# Side-chain changes in a minibinder against a DUF5615 protein

A tryptophan is the most distinctive residue of this site on a bacterial DUF5615 domain-containing protein. It lies in a helix just before a strand, on a surface that mixes nonpolar and charged side chains.

Target sequence: MASVQFQADADLNQAILTGVIRRQPNINFQTATEADLEGLQDSEVLALSARQQRILVTHDRRTMPTEFAEFIVGNQSSGVLIVSRKTALETVIEELILIWSVSTAEEWSNRIAKIPL

Starting binder, 92 residues: MSEKEKKLKERRKKGSNLDLKEYLKELMKEEEFQNAFEKEKVELAKEIIREYLKFPFFGYDPEDPEDYETLMKAINKVNEKVEDVIEEIRNQ

Structure prediction before any mutation:
Amino acid sequence: MASVQFQADADLNQAILTGVIRRQPNINFQTATEADLEGLQDSEVLALSARQQRILVTHDRRTMPTEFAEFIVGNQSSGVLIVSRKTALETVIEELILIWSVSTAEEWSNRIAKIPL
Amino acid sequence: MSEKEKKLKERRKKGSNLDLKEYLKELMKEEEFQNAFEKEKVELAKEIIREYLKFPFFGYDPEDPEDYETLMKAINKVNEKVEDVIEEIRNQ
């Protein structure tokens, strides 16, 4: 069973990523810079995350869900988590650590969800 | 196990592993689909895909106006793709 790994979208609040890693350093959470995401379209970001078996974490609640729906028509996504910019930072961090703690990567295949769950 | 952990496990659903293109190929072989008028075949395929999309969108509630809008946009986008996929299959 594969462990959950995350991919931060380019516009994800950096405090989320740093807060998660500070509290649980064992979580594999790739930065947008590490993945060279700047300038990529949503479909390209989805494809990159899927190739690396990472759950994409993004603030894009407006267009990512439709791009995701289109993507899974012919492809397999490793999962997407939509984080509202209005959700308290602590809540977002706690939810991501919980997902890592209690689930496997396979459980998130072709799944999109809002944080908090 | 905490209450949050229990709720997360209860929210788990199998993701879809079905390739839409392969699924449509099998559907198009069925006698009922082959007997339908062309326009009705597209609408039938769209209805089937609409049911297919219910599982990937975990925790989205159709009674919530914002979630409803999100779900409808996603369904409409996939329906546009279904028409393209059907045409692609016919040209093979």

All structures and binding outcomes here are computed predictions, and none has been measured. Each mutant is made from the best design so far, called the working design, and replaces it only by scoring above it.

## 1. Position 12

What follows from changing R to L at position 12, in the binder's first helix?

The mutant scores far above the start and becomes the working design. R12 lies against target E107 and forms a salt bridge with it. L12 gives up the charge pair but still touches E107, reaches target W108, and hydrogen-bonds through its backbone to target R111. A compact nonpolar side chain probably suits the tryptophan's ring better than a long, charged one.

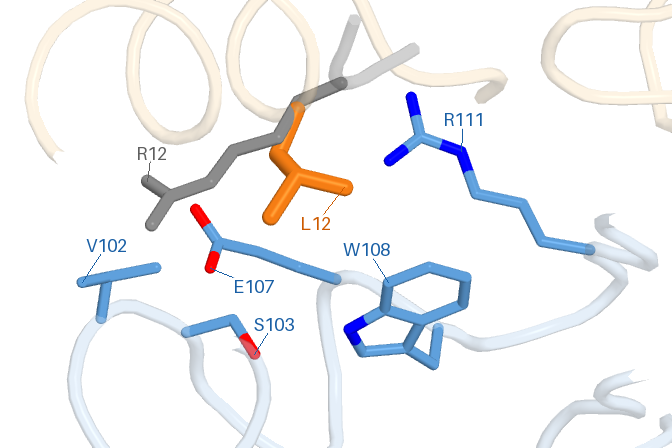
R to L at position 12, with the old side chain gray, the new one orange, and target residues including E107, W108 and R111 blue. Throughout, dashed lines are the polar contacts of just the one model drawn; some don't hold up in repeat predictions, and the text doesn't count them.

## 2. Position 5

How does E to R at position 5, also in helix 1, fare?

The change is predicted to be deleterious. E5 rests against target L98 and V102, whereas R5 only grazes L98. Binder L8 also loses target L98, so the charge reversal may unsettle this stretch of helix.

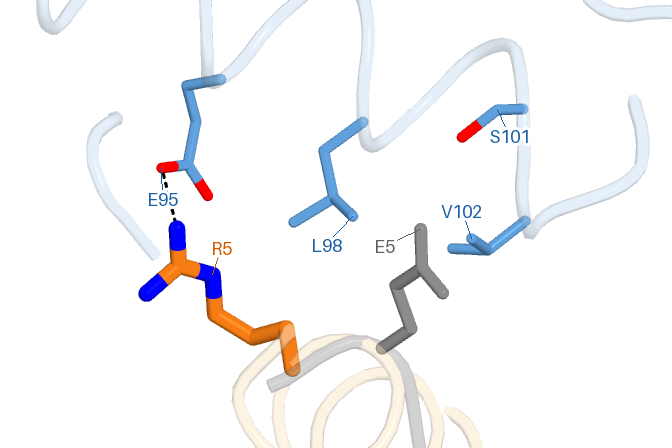
E to R at position 5, with target E95, L98 and V102.

## 3. Positions 8, 21 and 74

What happens with L to V at position 8, K to E at position 21 and A to L at position 74?

This mutant is far inferior by the score. In the working design, L8 nestles among target L98, I99, V102 and L117, while binder K21 in helix 2 and A74 in helix 5 only skim the surface. The mutant cannot be placed reliably on the target. Valine may be too short for the nonpolar patch, or leucine too bulky at position 74, but no change is tested alone.

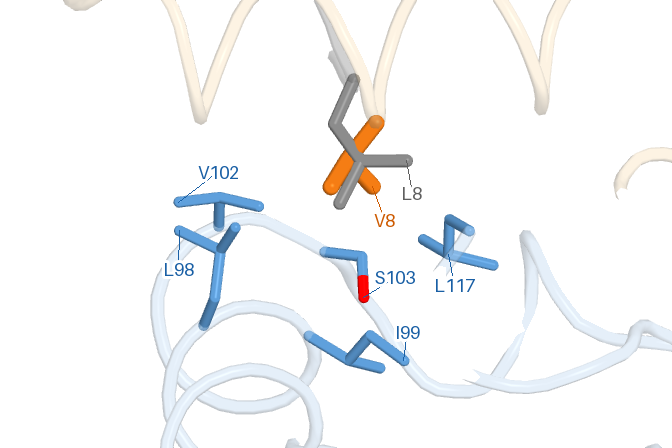
L to V at position 8, with target L98, I99, V102 and L117.

## 4. Positions 4 and 67

What is the effect of K to A at position 4 with D to H at position 67?

The pair scores far below the working design. Binder K4 forms a salt bridge with target E95, and binder D67, in helix 5, with target K114. A4 makes no lasting contact, and H67 merely brushes K114. The binder shifts, and helix 1 loses nonpolar contacts. The charge pairs may help hold it in position, though their separate contributions are unknown.

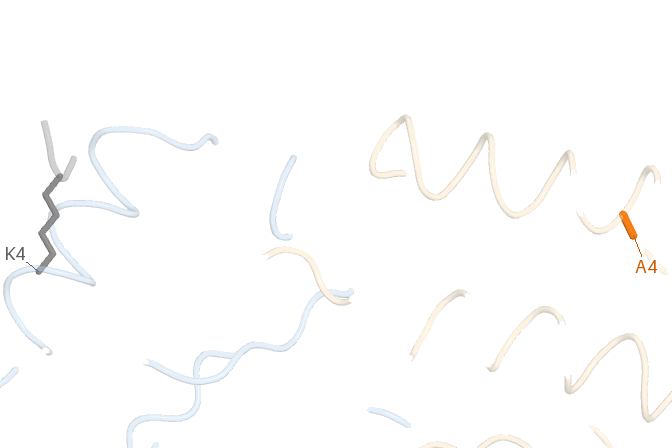
K to A at position 4, with the old binder laid onto the new pose.

## 5. Positions 4 and 60

How do K to Y at position 4 and Y to W at position 60 fare together?

They are predicted to be strongly deleterious. Y4 replaces the salt bridge to target E95 with a hydrogen bond and reaches target L117. W60, in the loop after helix 4, keeps the tyrosine's contacts with target I112, A113 and K114 and adds I82. Binder L8 loses target L98. The missing charge pair may matter, but the otherwise richer contacts do not explain so large a drop.

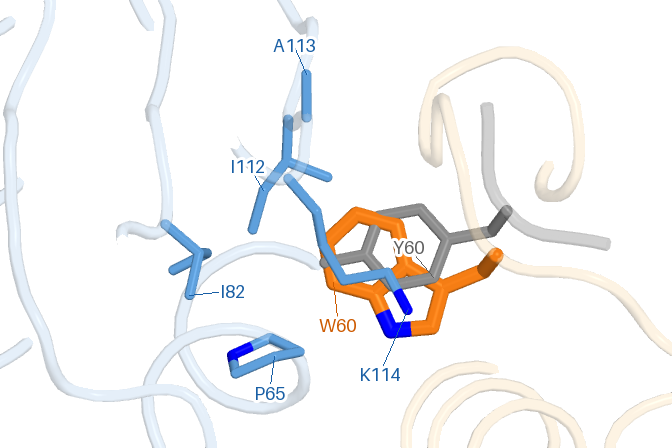
Y to W at position 60, with target I82, I112, A113 and K114.

## 6. Position 5

What does E to L at position 5 do?

The mutant scores below the working design. Leucine touches target L98 and V102 just as glutamate does, and looks the better chemical match. However, binder L8 loses target L98 and I99. As with arginine here, the cost may lie in disturbing a neighbor one helical turn away.

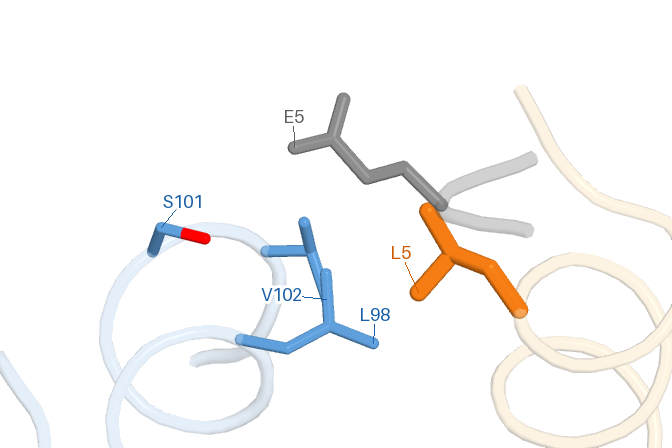
E to L at position 5, with target L98, S101 and V102.

## 7. Positions 5, 8 and 12

What comes of E to M at position 5, L to W at position 8 and L to Q at position 12?

The combination is inferior by the score. M5 touches target V102 and L117, W8 leaves the leucine's nonpolar patch for target W108, and Q12 hydrogen-bonds to target R111 but loses E107 and W108. Binder K4 also loses its salt bridge to target E95. Helix 1 appears to settle less favorably, although no single change can be blamed.

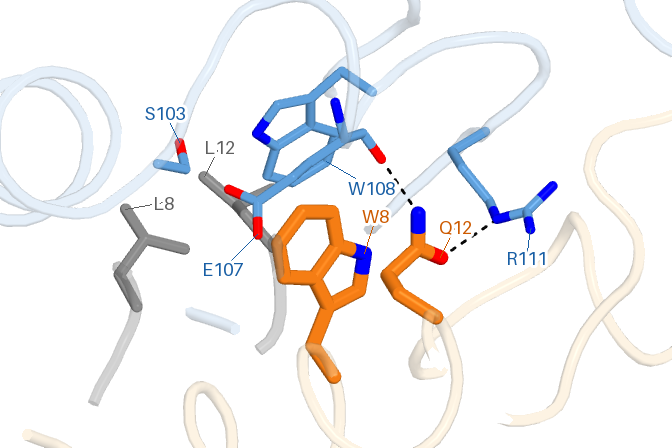
L to W at position 8 and L to Q at position 12, with target E107, W108 and R111 and the old binder laid onto the new pose.

## 8. Positions 56 and 74

Where do P to W at position 56 and A to N at position 74 leave the design?

It scores far below the working design. P56, at the end of helix 4, sits against target F68 and I72 and pairs its backbone with that of target I112. Binder A74 lightly touches target P65, T66 and A69. Both replacements are larger, so crowding is plausible, but the mutant's placement is too uncertain to show it.

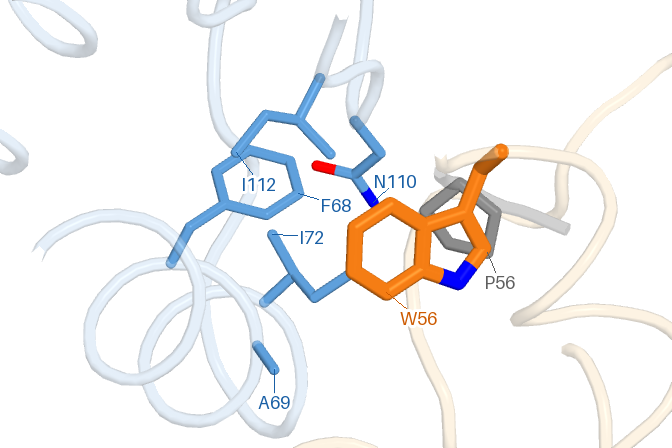
P to W at position 56, with target F68, I72 and I112.

## 9. Position 58

How does F to I at position 58, in the loop after helix 4, compare?

It is far inferior by the score. F58 lies against target R111, A113 and L117, with a backbone hydrogen bond to I112. I58 keeps most of this and adds a backbone bond to target K114, but no longer reaches L117. Binder E5 and L8 also lose target L98. In this design, the lost packing seems to outweigh the added hydrogen bonding.

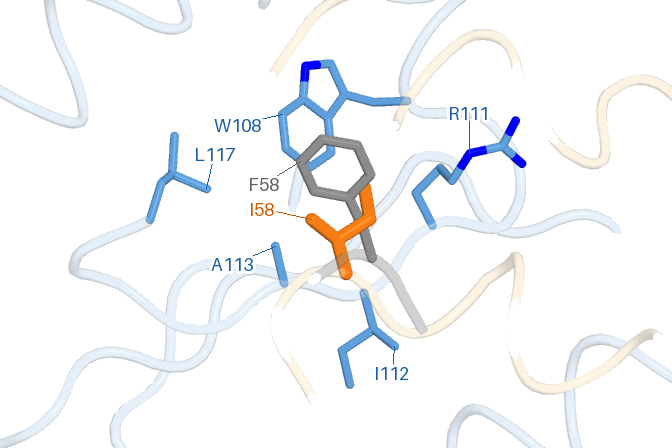
F to I at position 58, with target R111, I112, A113 and L117.

## 10. Positions 4 and 58

What about K to D at position 4 with F to W at position 58?

These changes are predicted to be strongly deleterious. D4 loses the salt bridge and puts a negative charge where lysine paired with target E95. W58 keeps the phenylalanine's contacts and adds target W108, but binder Y60 loses target I112 and A113. Charge repulsion, crowding in the loop, or both could be responsible.

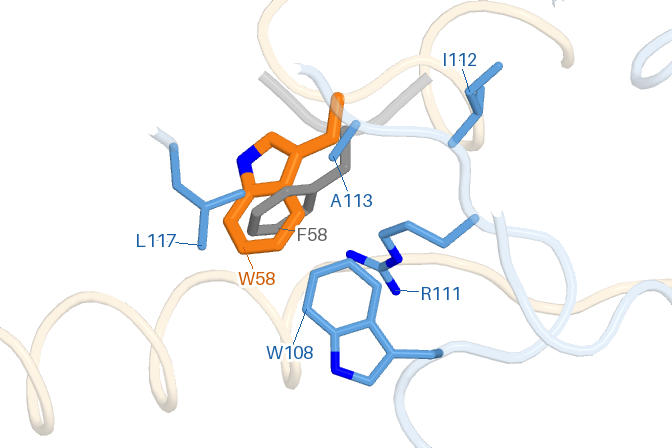
F to W at position 58, with target W108, R111, A113 and L117.

## 11. Positions 12, 57 and 74

What results from L to N at position 12, F to V at position 57 and A to S at position 74?

The mutant scores far below the working design, and no dependable arrangement of the complex emerges. It lacks both the leucine beside target W108 and the loop phenylalanine that spans target P65, F68, A69 and I112. Losing that nonpolar surface is a likely cause, though serine in place of the lightly engaged binder A74 may contribute.

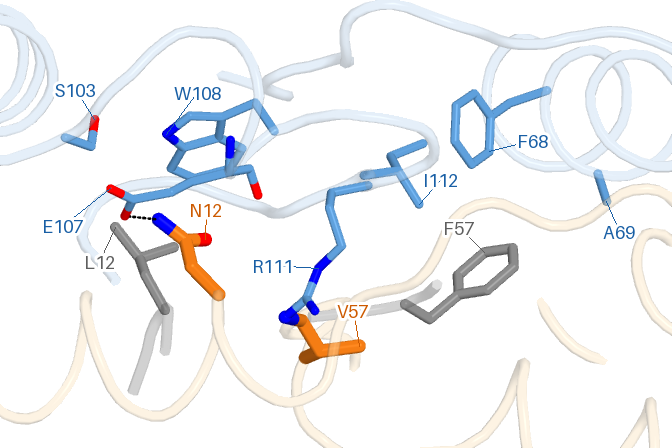
L to N at position 12 and F to V at position 57, with target F68, A69, W108 and I112.

## 12. Positions 9, 12 and 81

How does the design respond to K to R at position 9, L to G at position 12 and K to I at position 81?

By the score, the result is far inferior. R9 loses the lysine's hydrogen bond to the backbone of target V102, and G12 keeps none of the leucine's contacts. In helix 5, I81 touches target E70 and V73 but cannot form the lysine's salt bridge with E70. Glycine, which offers no side chain and tends to destabilize helices, is a reasonable but unproven suspect.

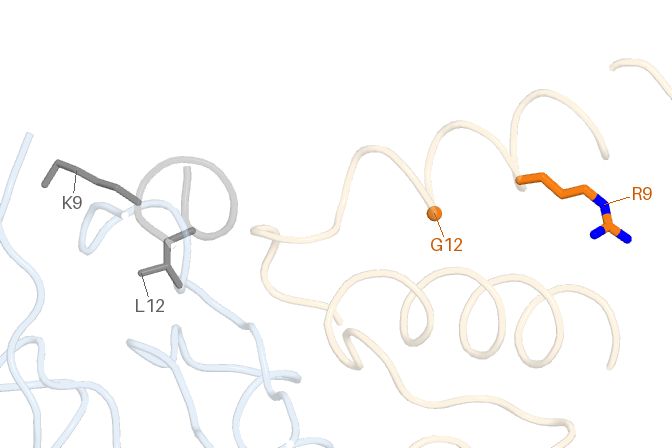
L to G at position 12 and K to R at position 9, with the old binder laid onto the new pose.

## 13. Position 60

What is predicted for Y to E at position 60?

The mutant scores far below the working design. Y60 covers target I112, A113 and K114, while E60 finds no stable partner, even in that lysine. The binder shifts, gaining salt bridges to target R61 and R62 but pulling its own P56 and F57 off target I72 and F68. An aromatic ring probably helps seat this loop on the strand.

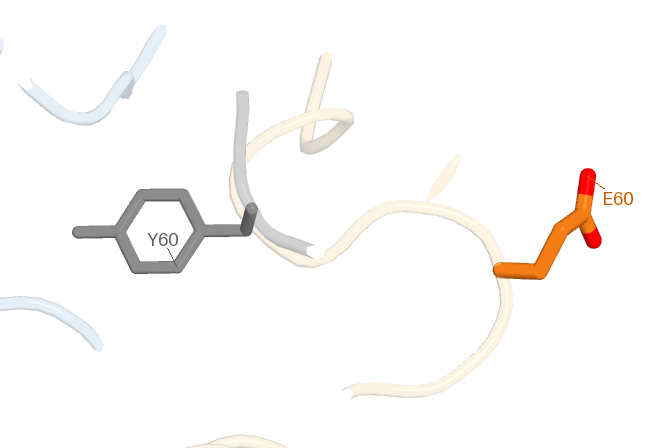
Y to E at position 60, with the old binder laid onto the new pose.

## 14. Positions 56 and 85

What happens with P to Q at position 56 and V to I at position 85?

This mutant is far superior by the score and becomes the working design. Q56 gives up target F68, keeps I72 and the backbone bond to I112, and adds a hydrogen bond to the backbone of target N110, which proline's side chain cannot make. I85, in helix 5, touches target V73 as valine did. The backbones of binder S16 and N17 gain bonds to target R111 and Q76. This polar network may explain the gain, but neither change is isolated.

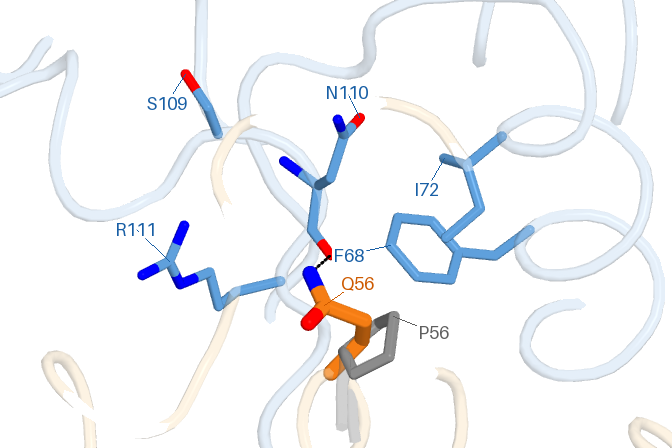
P to Q at position 56, with target F68, I72 and N110.

## 15. Positions 37, 55 and 58

How do F to S at position 37, F to K at position 55 and F to I at position 58 fare together?

They are predicted to be beneficial, and all three enter the working design. Binder positions 37, in a loop, and 55, in helix 4, have no consistent target contact before or after. I58 trades target L117 for R111 and extends the backbone pairing from target I112 to K114. The same change alone scores far below its parent in mutant 9, so the new background or the accompanying changes presumably matter. The contacts do not reveal which.

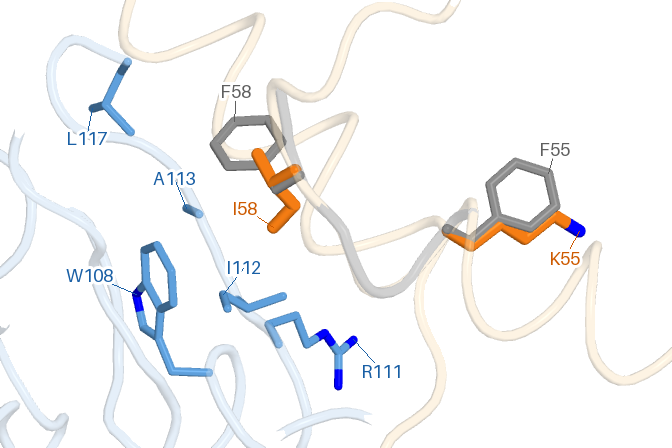
F to I at position 58 and F to K at position 55, with target R111, I112, A113 and L117.

## 16. Positions 53, 58 and 60

What is the effect of L to V at position 53, I to V at position 58 and Y to W at position 60?

The set is predicted to be neutral and is not kept. V53, in helix 4, loses target A69, and V58 loses the backbone bond to target K114. W60 spreads beyond K114 onto target I82, I112 and A113. Gains and losses may cancel, or each may be small.

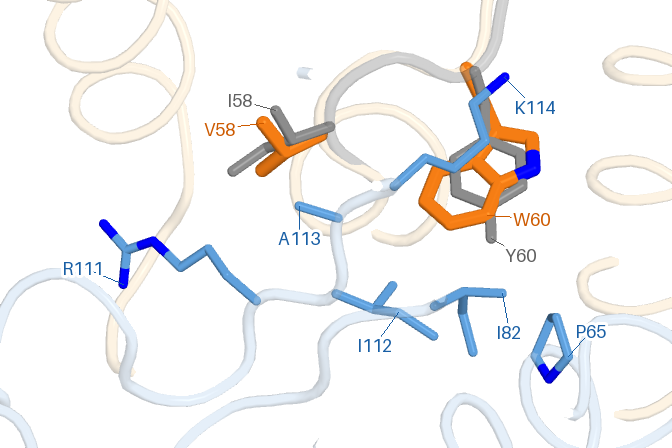
I to V at position 58 and Y to W at position 60, with target I82, I112, A113 and K114.

## 17. Position 79

What does N to E at position 79, in helix 5, do?

The mutant scores about level with the working design, which stays. Neither side chain engages the target steadily, so the added charge probably has little to act on.

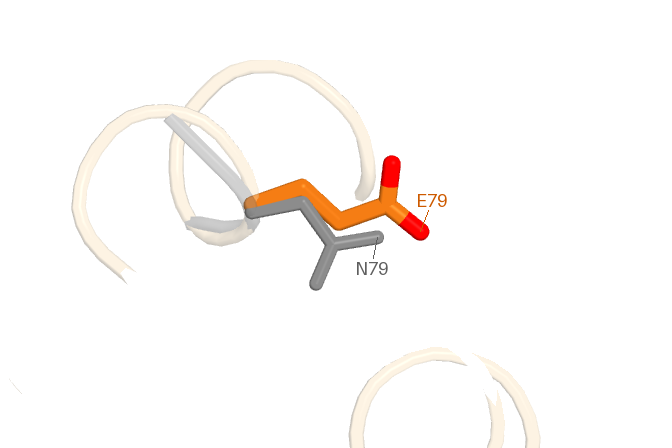
N to E at position 79 of the binder.

## 18. Position 81

How does K to R at position 81 compare?

It is neither superior nor inferior by the score. K81 forms a salt bridge with target E70, whereas R81 only grazes target V73. That charge pair therefore seems dispensable here.

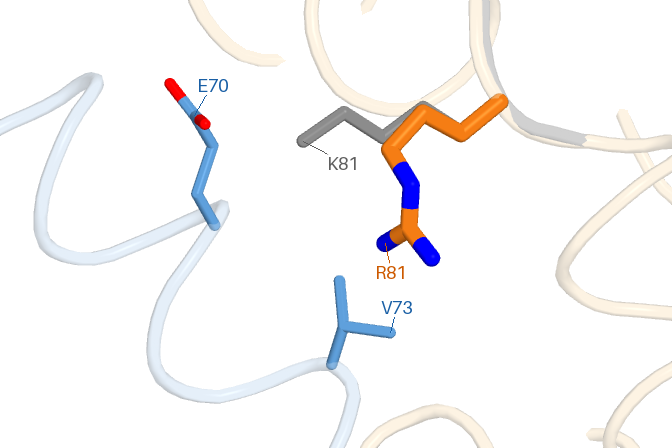
K to R at position 81, with target E70 and V73.

## 19. Positions 20, 21 and 81

What comes of L to T at position 20, K to Y at position 21 and K to R at position 81?

The combination is predicted to be neutral and is not kept. In helix 2, T20 adds hydrogen bonds to the backbone of target I72 and V73, and Y21 extends onto target G74. R81 again loses the salt bridge to target E70. The existing backbone pairing survives, which may be why different side chains are tolerated.

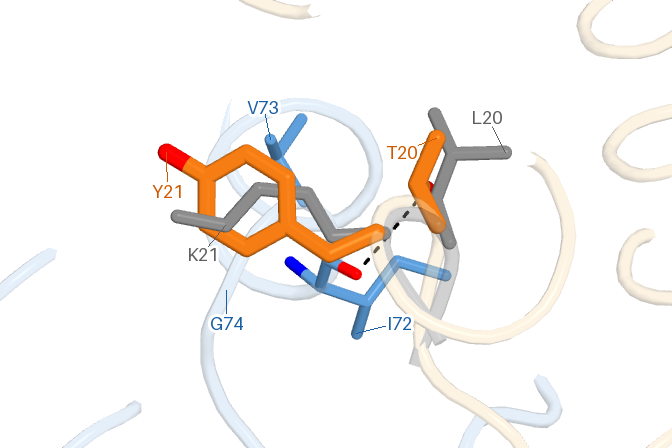
L to T at position 20 and K to Y at position 21, with target I72, V73 and G74.

## The resulting design

Mutant 15 is the best overall, scoring far above the start with a confidently predicted interface. It carries R to L at position 12, F to S at position 37, F to K at position 55, P to Q at position 56, F to I at position 58 and V to I at position 85.

Final sequence: MSEKEKKLKERLKKGSNLDLKEYLKELMKEEEFQNASEKEKVELAKEIIREYLKKQFIGYDPEDPEDYETLMKAINKVNEKVEDIIEEIRNQ

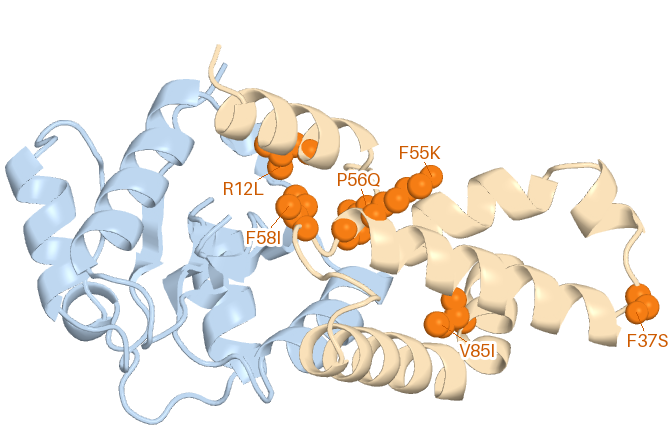
The final complex, with the target pale blue, the binder pale orange and the side chains that differ from the start as orange spheres.

## What this target wants

Along binder helix 1, the predictions favor leucine at position 12 beside target W108, the clearest single gain. They also favor glutamate over arginine or leucine at position 5. Combined changes suggest keeping L8 against the nonpolar surface and K4 opposite target E95.

Binder positions 56 to 60 meet the target strand from R111 to K114, partly through backbone pairing. Here the predictions favor a hydrogen-bonding glutamine at 56 (tested only with isoleucine at 85), phenylalanine at 57 and an aromatic ring at 60. The preferred nonpolar residue at 58 appears to depend on the rest of the design. Binder positions 20, 21, 79 and 81 tolerate some variation.

The predictions disfavor glutamate at binder position 60, along with combinations that remove K4, put glycine or a polar residue at 12, shrink F57, or enlarge A74. Extra contacts from a bulky side chain are no guarantee of better predicted binding, especially when its neighbors lose theirs.